Side-chain requirements of a nanobody against the Dr hemagglutinin structural subunit

The site on the Dr hemagglutinin structural subunit of Escherichia coli poses a problem of mixed chemistry. Its strands and loops place glycines and nonpolar side chains beside polar groups and exposed backbone, so a binder must cover hydrophobic surface while compensating the polar atoms that lose contact with water. All structures and binding effects described here are predicted by computation, and none is measured in the laboratory.

Target sequence: GFTPSGTTGTTKLTVTEECQVRVGDLTVAKTRGQLTDAAPIGPVTVQALGCDARQVALKADTDNFEQGKFFLISDNNRDKLYVNIRPTDNSAWTTDNGVFYKNDVGSWGGIIGIYVDGQQTNTPPGNYTLTLTGGYWAK

Starting nanobody (VHH): QLQLVESGGGLVQAGGSMRLSCAASGSIANYEMGWHRQAPGKQRELVAAIFFKSTWYDDSVKGRFTISRDNTKNTVYLQMNSLKVEDTAVYYCARTTLSDTQRTYWGQGTQVTVSS

Backbone model:
Amino acid sequence: GFTPSGTTGTTKLTVTEECQVRVGDLTVAKTRGQLTDAAPIGPVTVQALGCDARQVALKADTDNFEQGKFFLISDNNRDKLYVNIRPTDNSAWTTDNGVFYKNDVGSWGGIIGIYVDGQQTNTPPGNYTLTLTGGYWAK
Amino acid sequence: QLQLVESGGGLVQAGGSMRLSCAASGSIANYEMGWHRQAPGKQRELVAAIFFKSTWYDDSVKGRFTISRDNTKNTVYLQMNSLKVEDTAVYYCARTTLSDTQRTYWGQGTQVTVSS
């Protein structure tokens, strides 16, 4: 029979989707006077690999999207900085309920620009955050 | 260990042009490359970035500066036109990876001075 006389090993396997969409971090400082309409906030780098048959997508956290609009939210959750999100290339993207997705299928690498939506130079000073998660779109 | 070496800086009159180069000791093709600048007493700020076919520019330089790269030479360029005194700074080339700022590689910097 079997008599234990040693240690135990564990095997772990993570199984993931083929399509992987990585979203880069962005940290930037602006003065409130710089928050004029359409002013660029900064670039968000996106790299999608293995997505030949998928529509690349970014999903905003529920704290960052409401009634058709994206916004950064202050640390105290009371103040919003409204933004437009769009690619810096000529690719076409659509927004549906907080999901920003590329209209054509296929792997993609590029920059999604974040821009001030409307004159917001009265924004209270503080730290504002937008969280985007990479994925793919399916209706 | 990746090395980035900037060149092309110097003294230029306002309204003039200057081209910066950043030679990398390794591949840049699949990475975000960027130009940052730091004026005396200010924080380093991102001026321009390039990733694949996409570019981005800070509002203060849009329309005047152009970022480009030659992947066969592992070199990134910054063409600076219509220079202003406010563009005076040390300019740094950077290579970053997605989601890992600890692996940002920086060059030594090149001084750009714009005289009135």

Numbering is sequential along each chain and follows no antibody scheme. Every step mutates the binder and is compared with the running best, initially the starting nanobody.

Step 1. E32W, in CDR1, is predicted to be very harmful. Binder E32 hydrogen-bonds to target T45, whereas the tryptophan variant has no reliable placement on the target. The large ring may not fit where a flexible polar chain does. The starting design remains the running best.

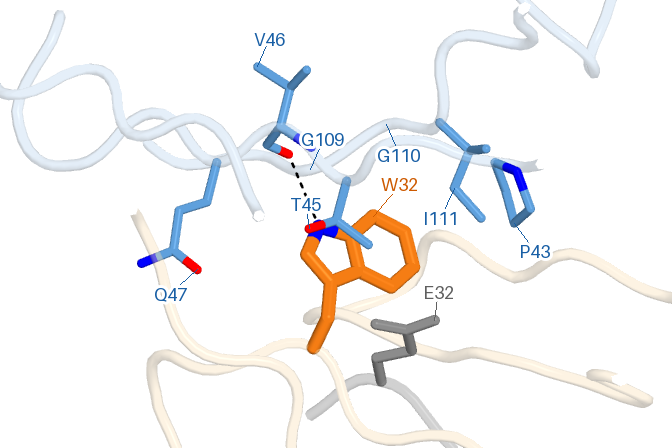
E32W near target T45, Q47 and I111, with the old side chain in gray, the new one in orange and target residues in blue. The close-ups each come from a single predicted structure, whose polar contacts are dashed; the text follows the consensus of the predictions, so the two can differ.

Step 2. T97D, in CDR3, is predicted to be beneficial and is carried forward. Neither threonine nor aspartate keeps a consistent contact with the target, but binder Q102 gains a hydrogen bond to the backbone of target D25. The benefit may therefore be indirect, perhaps arising from the shape of the CDR3 loop.

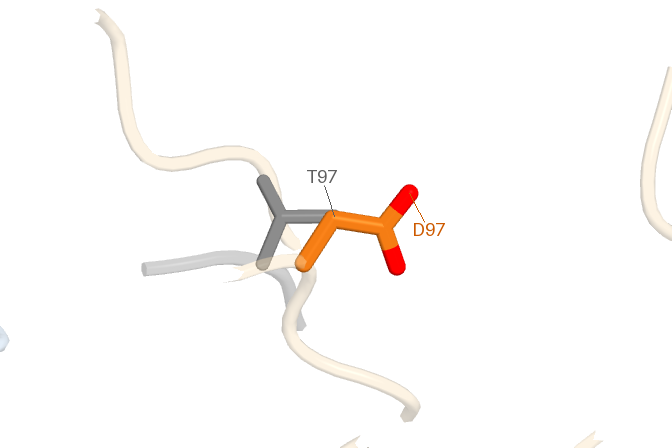
T97D, with no target residue near enough to be drawn.

Step 3. With S54L, in CDR2, predicted affinity falls sharply. Binder S54 lies against target G110 and I111 and hydrogen-bonds to the I111 backbone. With leucine, the model finds no dependable binding arrangement. Leucine is larger and has no hydroxyl, and either difference could prevent a close approach to this strand. Serine stays.

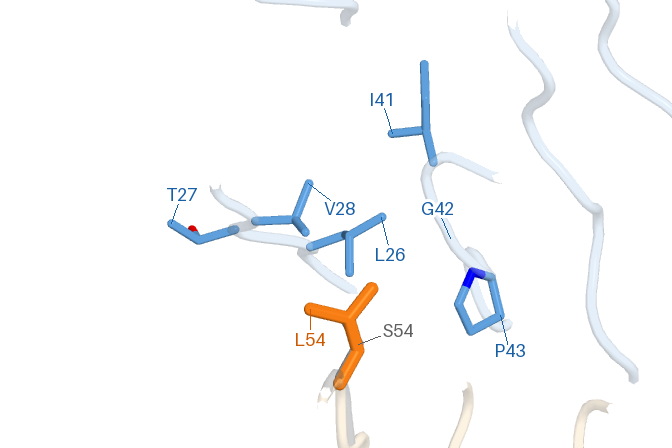
S54L, with the old binder overlaid on the new pose, near target L26, T27, V28 and P43.

Step 4. W56T, in CDR2, makes the design much less likely to bind, by the model, and is discarded. Binder W56 covers target P40, G42, P43 and I111, a nonpolar patch suited to a broad, flat ring. The threonine variant cannot be positioned with confidence, plausibly because so short a side chain leaves that patch uncovered.

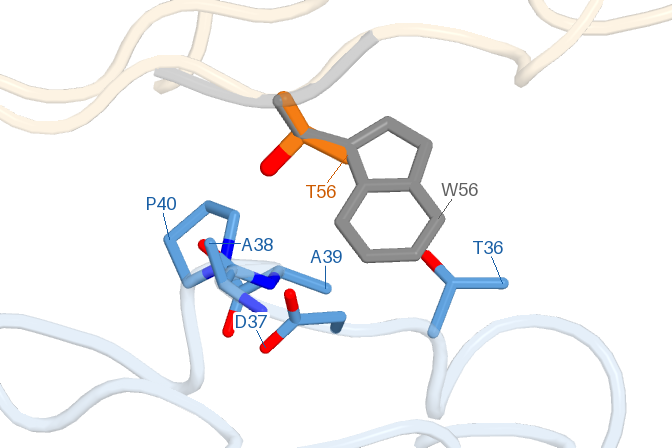
W56T, with the old binder overlaid on the new pose, near target T36 through P40.

Step 5. E32Y and W56H together are predicted to be deleterious. In the running best, binder E32 rests against target T45, and tyrosine extends this contact to target I111. Histidine keeps the contacts of W56 with target G42, P43 and I111 but misses P40, while binder F51 loses target G109. Reduced coverage may contribute, although the two mutations cannot be judged separately. Neither is kept.

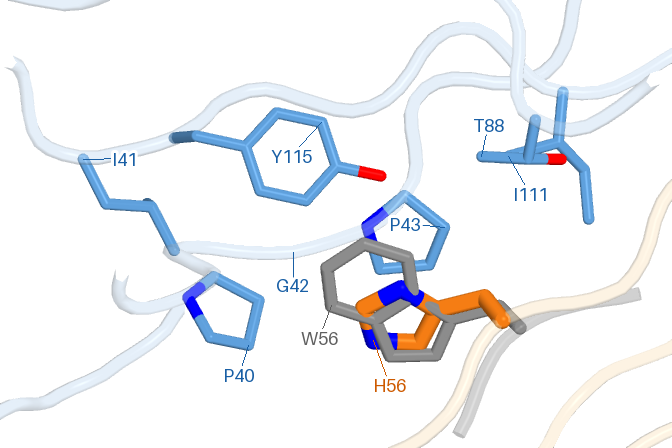
W56H among target P40, G42, P43 and I111.

Step 6. Q102N, in CDR3, is predicted to be neutral. Glutamine hydrogen-bonds to the backbone of target D25, and the shorter asparagine both bonds to and lies against that residue. Binder F52, L98 and S99 gain contacts with target Q47, G24 and R22, respectively, with no net benefit. Either amide appears adequate, and Q102 is retained.

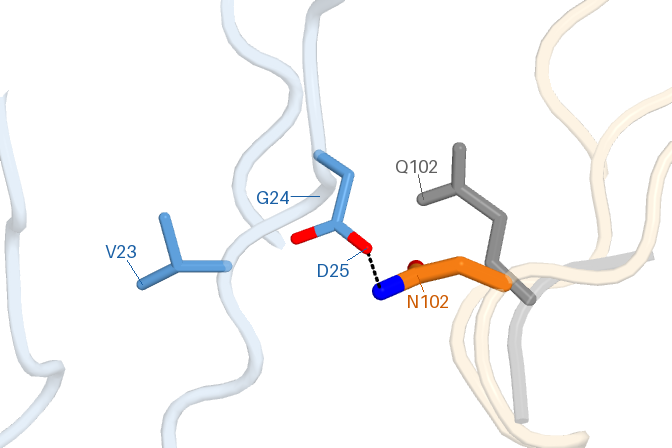
Q102N beside target V23, G24 and D25.

Step 7. F52L, in CDR2, leaves predicted affinity about the same. Both side chains sit against target G109, and binder Q102 adds a hydrogen bond to the backbone of target V23. The aromatic ring seems dispensable here, but the running best does not change.

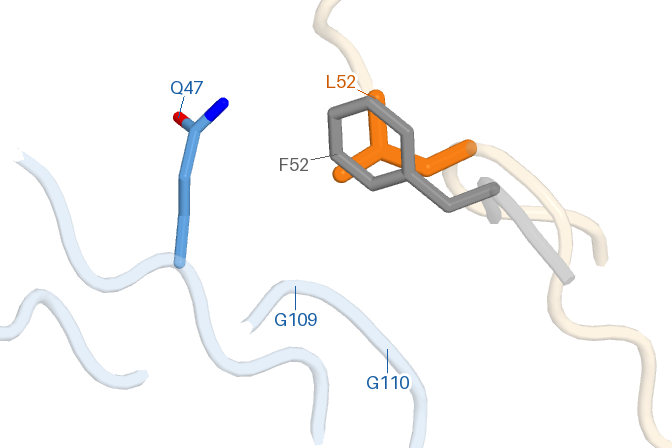
F52L beside target Q47, G109 and G110.

Step 8. With E32N in CDR1 and T55I in CDR2, predicted affinity rises, and both mutations are carried forward. Binder N32 hydrogen-bonds to target T45, which glutamate only touches in the running best. The backbone hydrogen bond from binder position 55 to target T88 gives way to a glancing contact, and binder L98 gains target G24. A short, neutral amide may suit the threonine hydroxyl, but this step alone cannot assign the gain to either mutation.

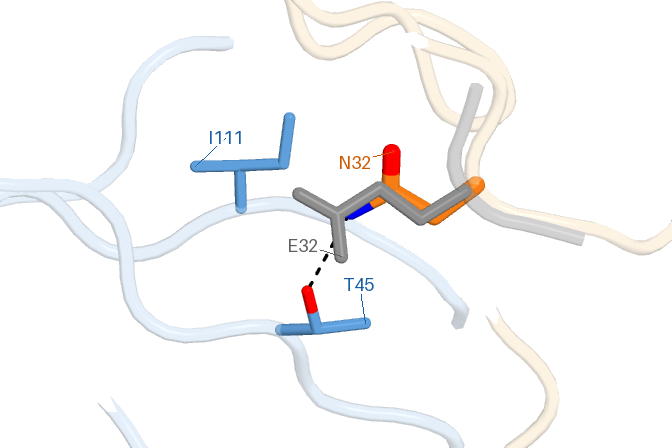
E32N beside target T45 and I111.

Step 9. W56Y in CDR2 and S99Q in CDR3 are jointly predicted to be harmless. Binder W56 now contacts target G42, P43 and I111; tyrosine adds P40, Y115 and a hydrogen bond to the G42 backbone. Binder S99 only grazes target R22, whereas Q99 makes a backbone hydrogen bond to it as binder L98 loses its own. The backbones of binder I55 and target T88 also bond. Tyrosine may be a workable substitute, at least alongside Q99, but the pair brings no advantage and is not adopted.

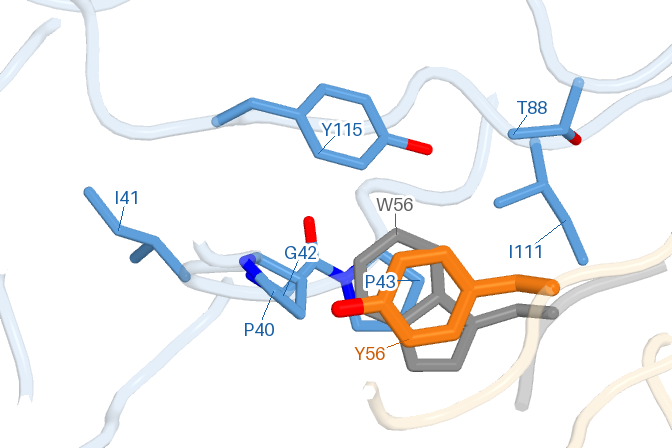
W56Y among target P40, G42, P43, I111 and Y115.

Step 10. A49Y, in CDR2, leaves the design about as likely to bind, by the model. Alanine scarcely reaches target I111, while tyrosine lies against both I111 and P43. Binder W56 gains target T88, and binder L98 loses target G24. There seems to be room for a ring but little reward for filling it, so alanine stays.

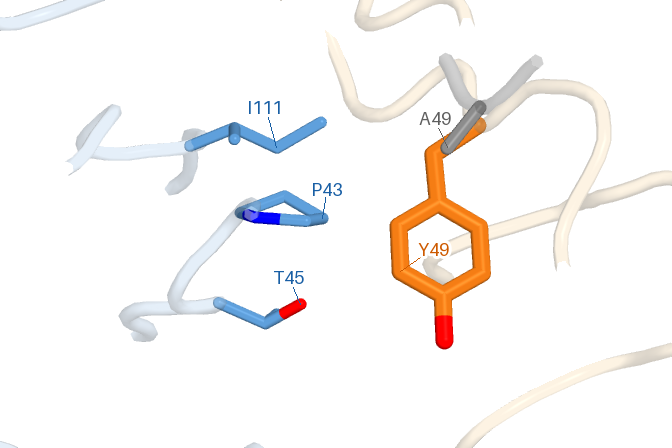
A49Y beside target P43, T45 and I111.

Step 11. I50G, in CDR2, is predicted to be neutral and is not kept. Either residue makes only marginal contact with target I111, and binder L98 trades target G24 for Q47. The isoleucine side chain probably contributes little to the interface.

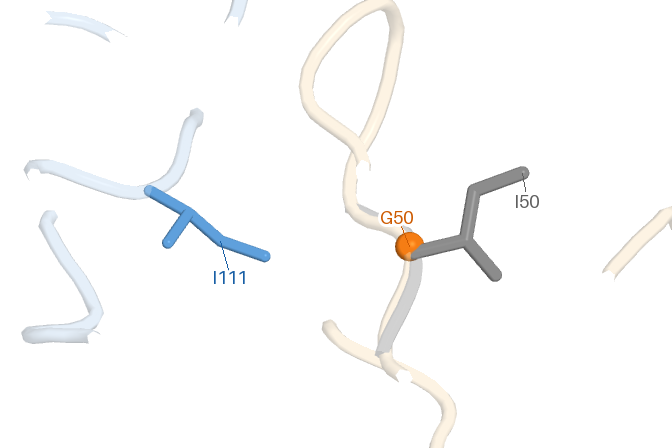
I50G beside target I111.

Step 12. W56F is predicted to be harmful. Phenylalanine keeps the contacts with target G42, P43 and I111 and adds P40, G113 and Y115. Other gains include a salt bridge between binder D58 and target K30, while binder L98 loses its backbone hydrogen bond to target R22 and its contact with G24. These mixed changes do not clearly explain the result. Tryptophan is retained.

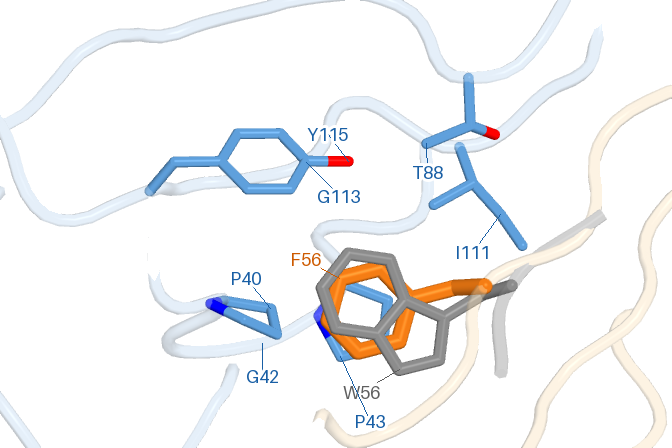
W56F among target P40, G42, P43, I111, G113 and Y115.

Step 13. S54M is predicted to be strongly deleterious and is discarded. Serine fits against target G110 and I111 and bonds to the I111 backbone, whereas the methionine variant yields no trustworthy complex. A flexible chain thus fares like branched leucine, which suggests that the position needs small size, a hydroxyl or both.

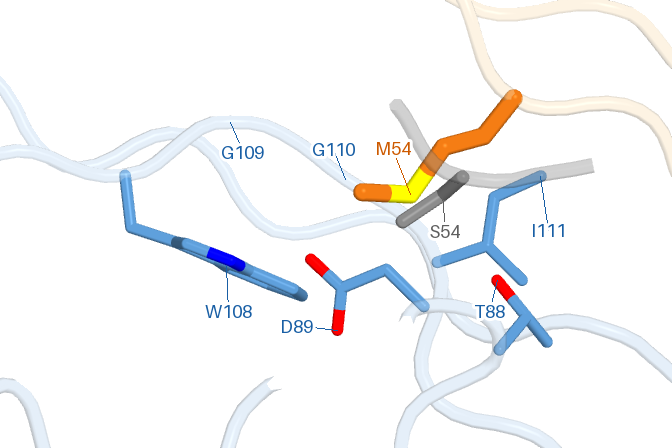
S54M near target T88, D89, W108, G110 and I111.

Step 14. With F51K, in CDR2, predicted affinity falls. Phenylalanine spans target T45, Q47, G109, G110 and I111. Lysine still lies along G109 to I111 and hydrogen-bonds to target T45, Q47 and the V46 backbone. However, binder N32 loses its bond to target T45, and binder W56 loses target I111. The new bonds may not repay these losses and the cost of partly burying a charge. F51 stays.

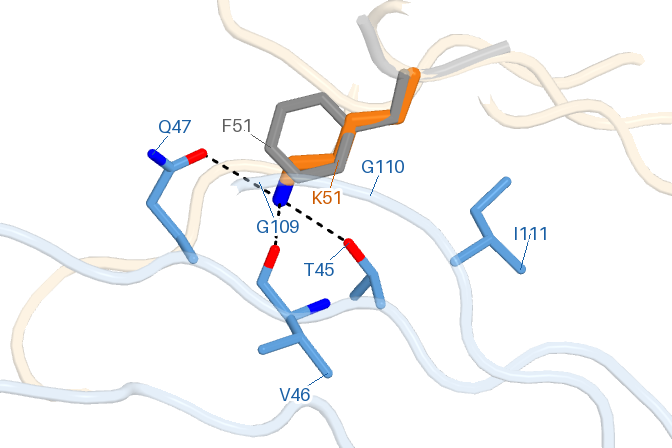
F51K among target T45, V46, Q47 and G109 through I111.

Step 15. F52G is predicted to be helpful and joins the running best. Phenylalanine rests on target G109, which glycine only brushes, so the contacts do not explain the gain. Since leucine is predicted to be neutral here, the benefit may come from removing the side chain altogether or from the backbone freedom of glycine.

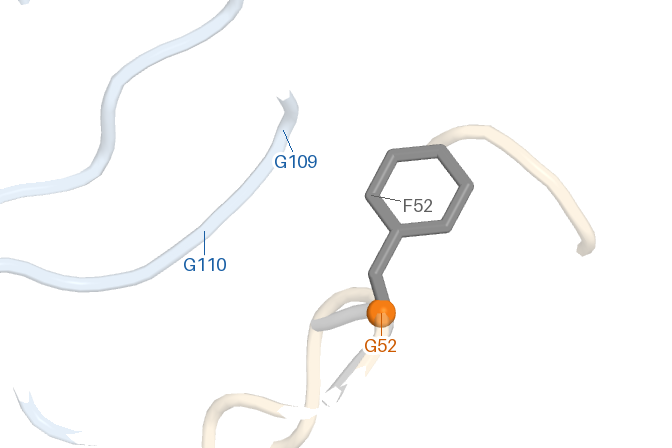
F52G beside target G109 and G110.

Step 16. W56L makes the design less likely to bind, by the model. In the running best, binder W56 covers target P40, G42, P43, I111, G113 and Y115. Leucine picks up target T88 but gives up P40, G113 and Y115, and binder F51 loses target Q47. Despite some gains at other binder positions, a compact aliphatic group seems a poor replacement for the broad indole, and W56 is kept.

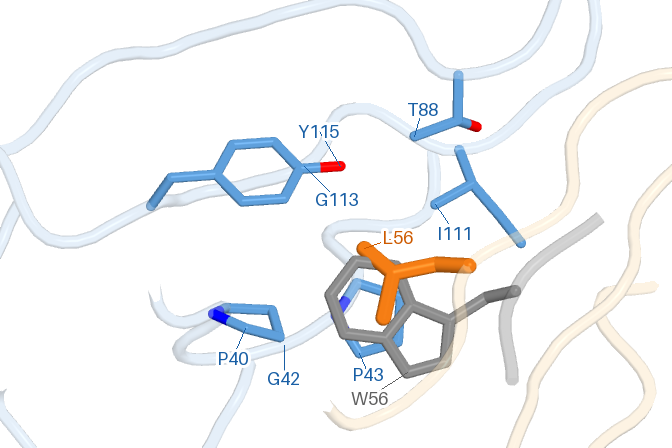
W56L among target P40, G42, P43, T88, I111 and Y115.

Step 17. I55T, a return to the starting residue, is predicted to be deleterious. Isoleucine hardly meets target T88, while threonine restores the backbone hydrogen bond to it, but binder N32 loses its bond to target T45. This single reversion indicates that I55 contributes in the current design, perhaps by influencing how nearby residues sit. Isoleucine stays.

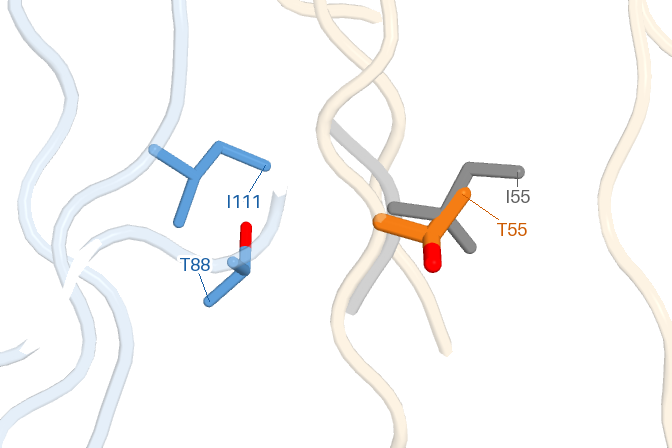
I55T beside target T88 and I111.

Step 18. With N32I, predicted affinity falls steeply. Isoleucine still touches target T45 but cannot make the side-chain hydrogen bond of asparagine. Binder F51 also loses target T45, binder L98 exchanges target G24 for Q47, and binder Q102 loses its bond to the target D25 backbone. The amide may help align several parts of the interface, and N32 is retained.

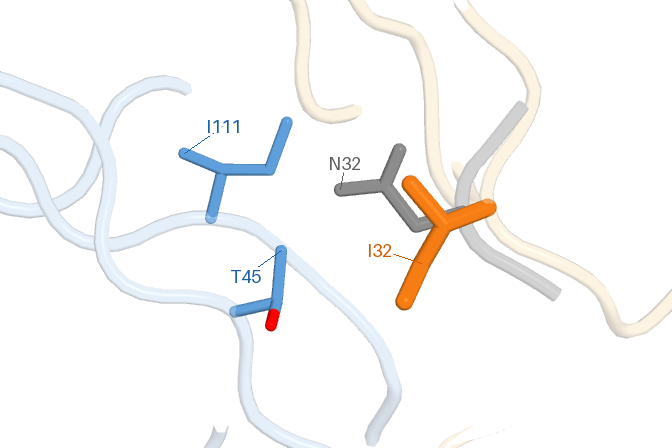
N32I beside target T45 and I111.

The overall best design is the one from step 15, carrying E32N, F52G, T55I and T97D. By the model, it is far more likely to bind than the starting nanobody, and its interface is predicted with confidence.

Final sequence: QLQLVESGGGLVQAGGSMRLSCAASGSIANYNMGWHRQAPGKQRELVAAIFGKSIWYDDSVKGRFTISRDNTKNTVYLQMNSLKVEDTAVYYCARTDLSDTQRTYWGQGTQVTVSS

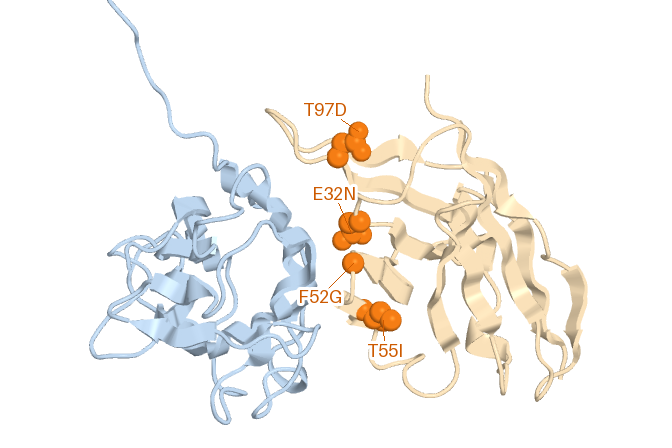
The final complex, with the target in pale blue, the binder in pale orange and side chains that differ from the start as orange spheres.

Against this target, the predictions favor an interface carried by aromatic rings at binder positions 51 and 56 and small polar side chains at 32 and 54. W56 covers the patch formed by target P40, G42, P43, I111, G113 and Y115, and F51 bridges target T45 and Q47 to the G109 to I111 strand. Binder S54 bonds to the target I111 backbone, and binder N32 to target T45. In CDR3, L98 lies across target R22 to G24, T45 and V46, although no step tests it, and either amide at binder position 102 reaches target D25. The predictions also favor binder G52, I55 and D97, which make little or no direct contact, while binder positions 49 and 50 tolerate the changes tried. They disfavor bulky hydrophobic residues at 32 and 54, lysine at 51, and threonine, leucine or phenylalanine at 56, even where the replacement adds contacts.